Side-chain substitutions in a minibinder against a 4Fe-4S dicluster protein

The surface that the binder covers on its target, a bacterial 4Fe-4S dicluster domain-containing protein, is a largely hydrophobic patch of helix and loop, edged by polar and charged side chains. The binder is an 82-residue minibinder that meets it with helices 3 and 4. All structures and changes in binding described here are computed predictions, not laboratory measurements.

Target sequence: MTSRVLVADIKKCTGCKQCELACSIKQTGVINPSKSCIQIIDWNHKGIFLPVFCQQCEDAPCMMACPKEAIYRDTKLERMAIDYDLCVACRMCVSACPFGAMEFDQVRAKILKCDLCGGSPQCVNFCDYGALSYLDSSVFQYQRSSATALMLKRAADKKFGRTFKTGIK

Starting binder sequence: NIFPKRFEKEFEDIKKEYPEYYEKLKDIIEEPESVDQIDKMAKVLLDLYQYIKRTSPGNKSFLKKLKKFFKEMMQEALELRQ

Target residues L21, A22, I25, I31 and F126 form the nonpolar part of the site, covered at the start by binder side chains including A42, L46, Y49, F70, M74 and L78. Around them, binder D39 hydrogen bonds to the target backbone at I31, binder Q50 reaches target K26 and S120, and binder K67 and K71 form salt bridges with target D128. Each variant is made from the current lead, the best design so far, and compared with it.

1. The predicted result of K67Y is a setback. The lysine, on binder helix 4, lies against target F126, hydrogen bonds to the backbone of N125 and pairs with D128. Tyrosine still touches F126 and hydrogen bonds to D128, but a neutral hydroxyl probably cannot make up for the lost salt bridge and backbone bond. The starting design remains the current lead.

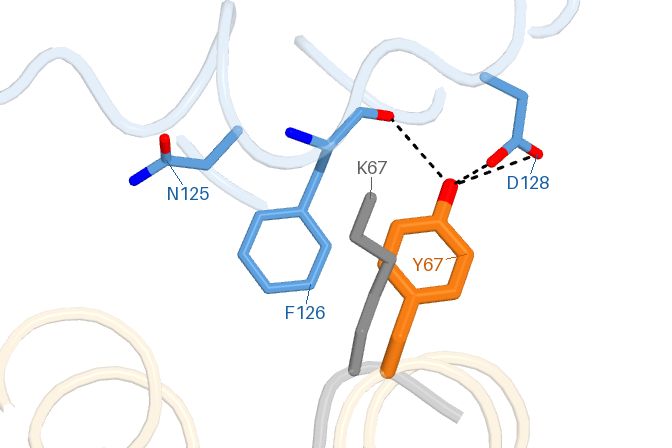
Binder K67Y beside target N125, F126 and D128, with the old side chain in gray, the new one in orange and target residues in blue. Throughout, dashed lines are the polar contacts of just the one model drawn; the text goes by what most predictions agree on, which may be fewer bonds.

2. Here D39L sharply lowers predicted binding. The aspartate, on binder helix 3, rests against target V30 and hydrogen bonds to the backbone of I31. With leucine the binder cannot be placed reliably, so there are no new contacts to interpret. A plausible cause is that a hydrocarbon side chain leaves the loop backbone without its polar partner.

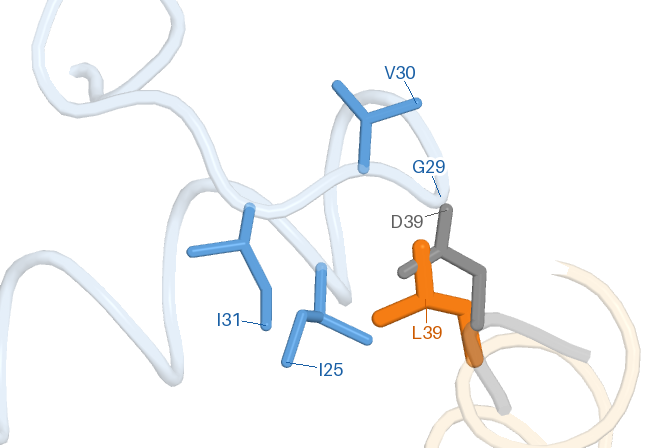
Binder D39L with target I25, G29, V30 and I31.

3. From what the model says, Y49W likely diminishes binding. The tyrosine on binder helix 3 covers target N125 and F126, whereas tryptophan reaches only N125. Next door, binder Q50 loses its hydrogen bond to the target C117 backbone and its packing against S120, suggesting that the larger ring fits poorly and disturbs its neighbour.

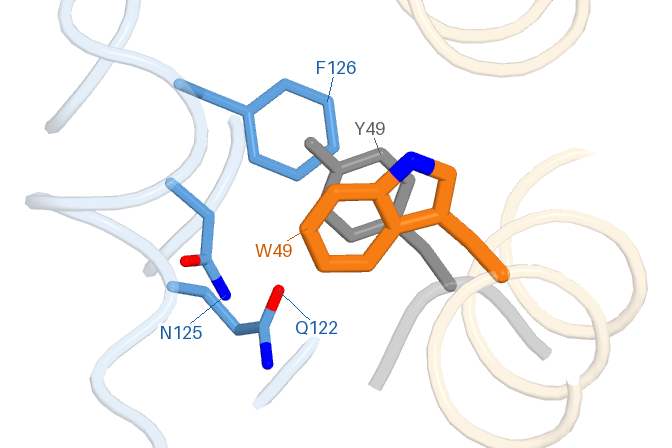
Binder Y49W with target Q122, N125 and F126.

4. Under the Y49D variant, interaction with the target is expected to be strongly disfavoured. No dependable arrangement of the complex emerges. Aspartate removes the ring that lay against target N125 and F126, and the cost may come both from that lost packing and from placing a charge beside a nonpolar surface.

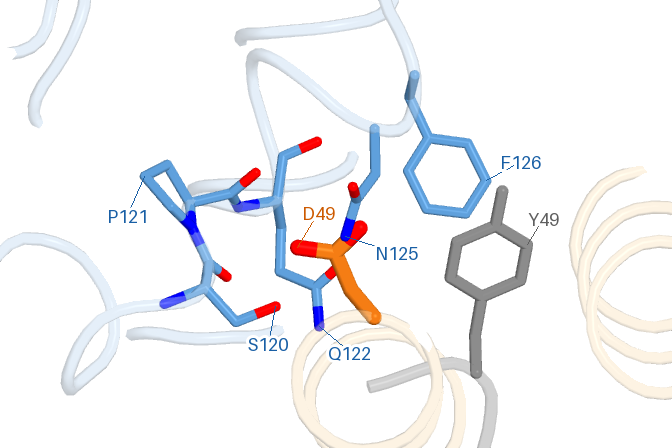
Binder Y49D, laid onto the earlier design's pose, with target S120, P121, Q122, N125 and F126.

5. For A77G, the prediction is an improvement. The alanine on binder helix 4 sits against target I31, which glycine only grazes, and binder M74 also loses its contact with I31. These losses do not explain the gain. The substitution is carried forward, and this variant becomes the current lead.

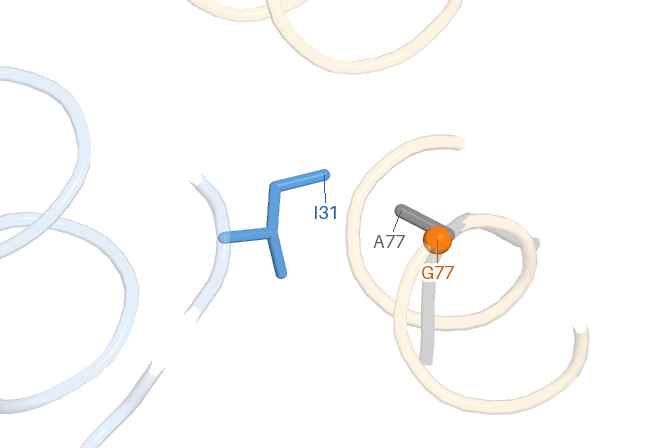
Binder A77G with target I31.

6. Here R81F lowers modelled binding. In the current lead, R81 near the end of binder helix 4 hydrogen bonds to the backbone of target I31. Phenylalanine leans on target N32 instead, and that packing seems a poor exchange for a polar link to the loop.

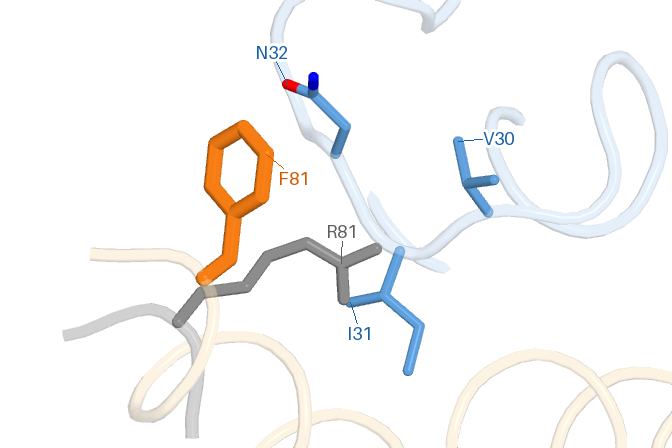
Binder R81F with target V30, I31 and N32.

7. According to the model, A42F likely diminishes binding by a wide margin. The alanine methyl on binder helix 3 tucks against target I25 and I31, and with phenylalanine the binder's position becomes uncertain. The simplest reading is that the two proteins approach too closely here to admit a ring.

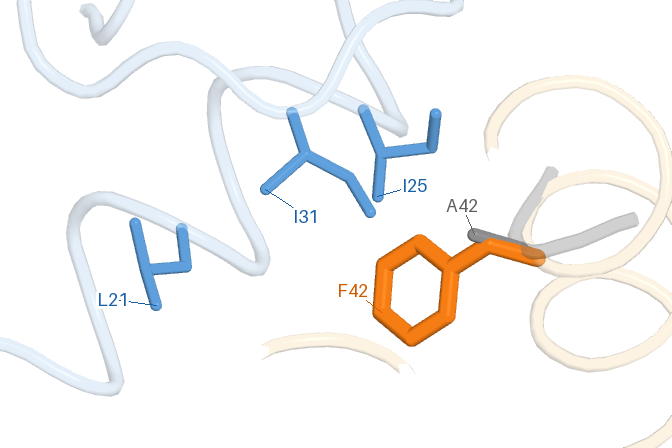
Binder A42F with target L21, I25 and I31.

8. With Y49S, interaction with the target is predicted to be disfavoured. Serine gives up the tyrosine's contacts with target N125 and F126 and only brushes Q122. Binder K53 gains a hydrogen bond to target N125, but the binder loses the Q50 bond to the target S120 backbone, the K67 salt bridge to target D128 and the M74 contact with target I25. Taken with tryptophan and aspartate, this suggests that tyrosine has the shape to cover F126 while leaving the surrounding contacts in place.

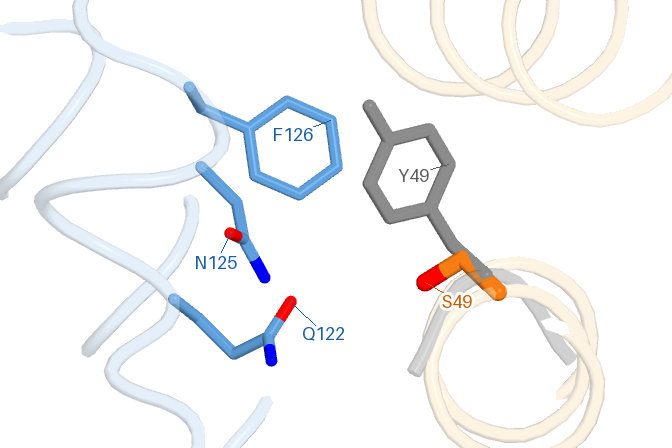
Binder Y49S with target Q122, N125 and F126.

9. In sum, Q50K is a computed setback. The glutamine on binder helix 3 hydrogen bonds to target K26 and to the backbone of C117 and S120, while resting against S120 and Q122. Lysine keeps none of this and brings its positive charge close to target K26, so repulsion probably adds to the loss.

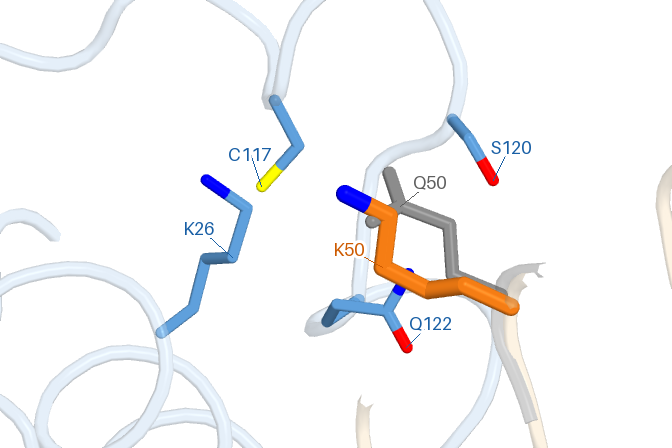
Binder Q50K with target K26, C117, S120 and Q122.

10. Here R81P lowers expected binding. The binder arginine's hydrogen bond to the target I31 backbone disappears, and proline makes no lasting contact with the target. Proline may also distort the end of helix 4, although the missing bond is what it shares with R81F.

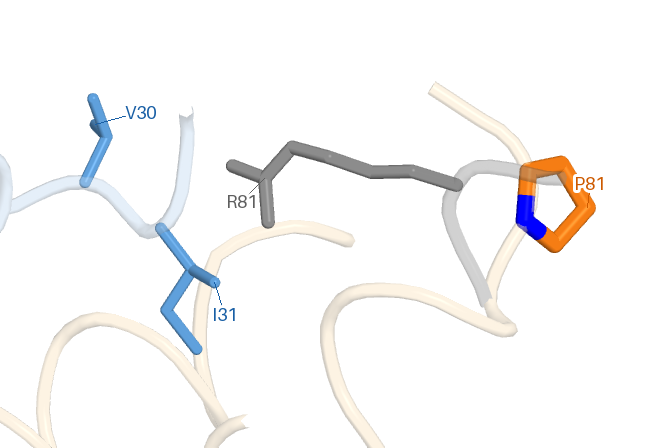
Binder R81P with target V30 and I31.

11. From what the model says, L46Q likely has little effect on binding. The leucine on binder helix 3 lies among target I25, K26, Q122 and F126. Glutamine keeps all but F126 and adds hydrogen bonds to the backbone of target A22 and K26, while binder A42 loses touch with target I25. The new polar bonds may roughly offset the lost packing. The current lead keeps its leucine.

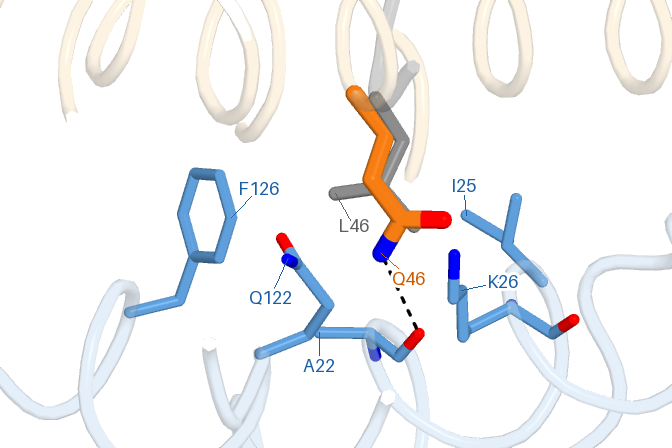
Binder L46Q with target A22, I25, K26, Q122 and F126.

12. Under the D39H variant, the modelled interaction is disfavoured. Like the binder's aspartate, histidine touches target V30 and hydrogen bonds to the I31 backbone, and it adds packing against I31. However, binder R81 loses its own bond to that backbone, perhaps because the ring crowds the loop. Retaining a hydrogen bond at position 39 may be why histidine costs less than leucine.

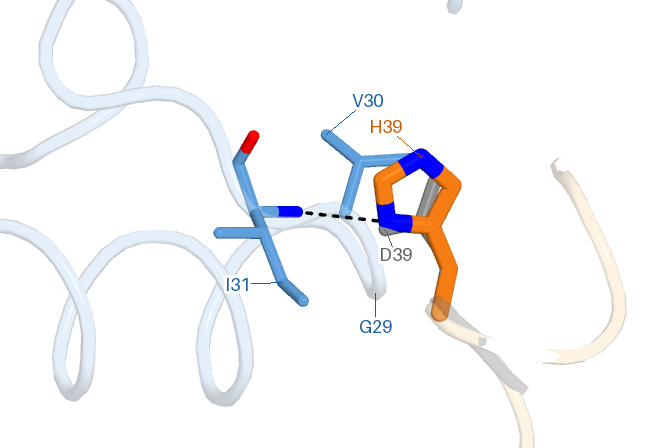
Binder D39H with target G29, V30 and I31.

13. The predicted result of Q50D is an improvement. The binder gives up the glutamine's bonds to target K26 and the C117 and S120 backbone, and aspartate instead hydrogen bonds to target S120 and Q122, still resting against Q122. A negative charge may suit the neighbourhood of target K26, which would agree with the lysine result, although no salt bridge appears. Q50D joins A77G in the current lead.

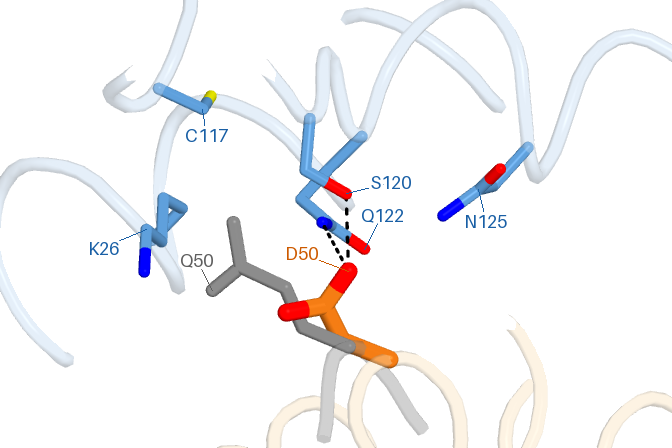
Binder Q50D with target K26, C117, S120, Q122 and N125.

14. Here R81K keeps predicted binding about steady. Lysine, like the binder's arginine, hydrogen bonds to the backbone of target I31. Since phenylalanine and proline both lack that bond and fare worse, a long, positively charged donor appears to be what matters. The current lead retains arginine.

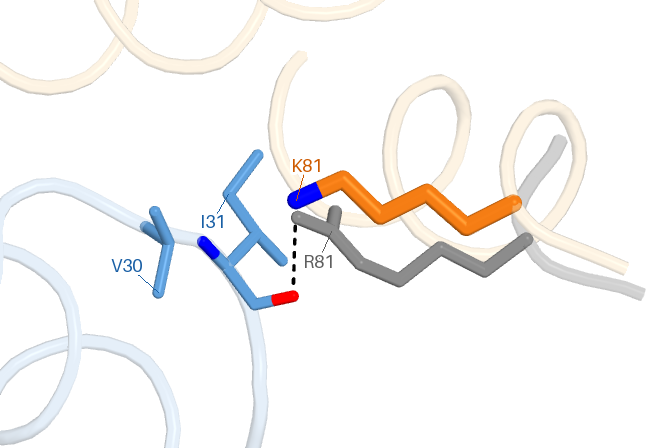
Binder R81K with target V30 and I31.

15. By the model's account, F70L likely enhances binding. The phenylalanine on binder helix 4 spans target A22, I25 and F126, while leucine touches only F126. Binder M74 now gains contacts with target A22 and F126, and binder K71 loses one with target Q18. The smaller side chain may let the methionine settle more fully onto the hydrophobic patch. This substitution is kept.

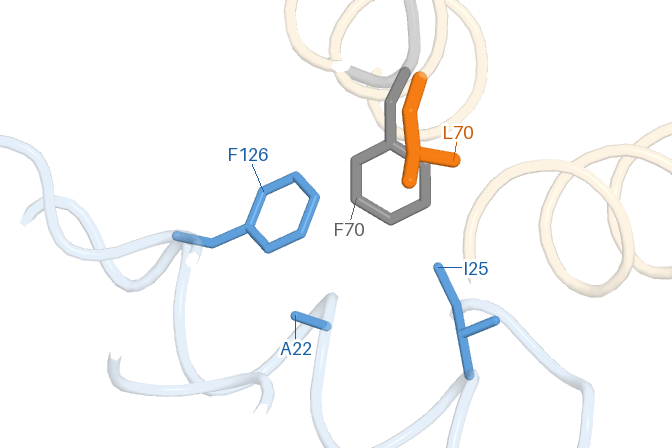
Binder F70L with target A22, I25 and F126.

The best design overall carries Q50D, F70L and A77G. Its predicted binding is far better than that of the starting design, and its interface is modelled with confidence.

Final binder sequence: NIFPKRFEKEFEDIKKEYPEYYEKLKDIIEEPESVDQIDKMAKVLLDLYDYIKRTSPGNKSFLKKLKKFLKEMMQEGLELRQ

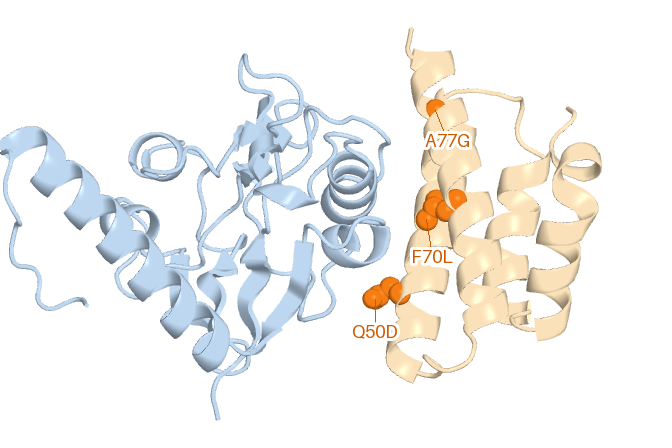
The whole final complex, with the target in pale blue, the binder in pale orange and the side chains that differ from the start as orange spheres.

Against this target, the predictions favour a closely fitted nonpolar centre without excess bulk. Binder A42, L46, L70, M74 and L78 cover the patch formed by target L21, A22, I25, I31 and F126. Alanine is much preferred to phenylalanine at binder position 42, leucine is preferred to phenylalanine at 70, and position 46 accepts glutamine as well as leucine. Tyrosine is the best of the residues tried at binder position 49, over target N125 and F126. Glycine is favoured over alanine at 77, for reasons the contacts leave open.

At the rim, the predictions favour specific polar partners on the binder: aspartate at 39 and arginine or lysine at 81 for the target I31 backbone, aspartate at 50 for target S120 and Q122, and lysine at 67, alongside the untested K71, for target D128. They argue against a positive charge at binder position 50 and against removing the donor at 81, and most strongly against leucine at 39, a large ring at 42 or aspartate at 49.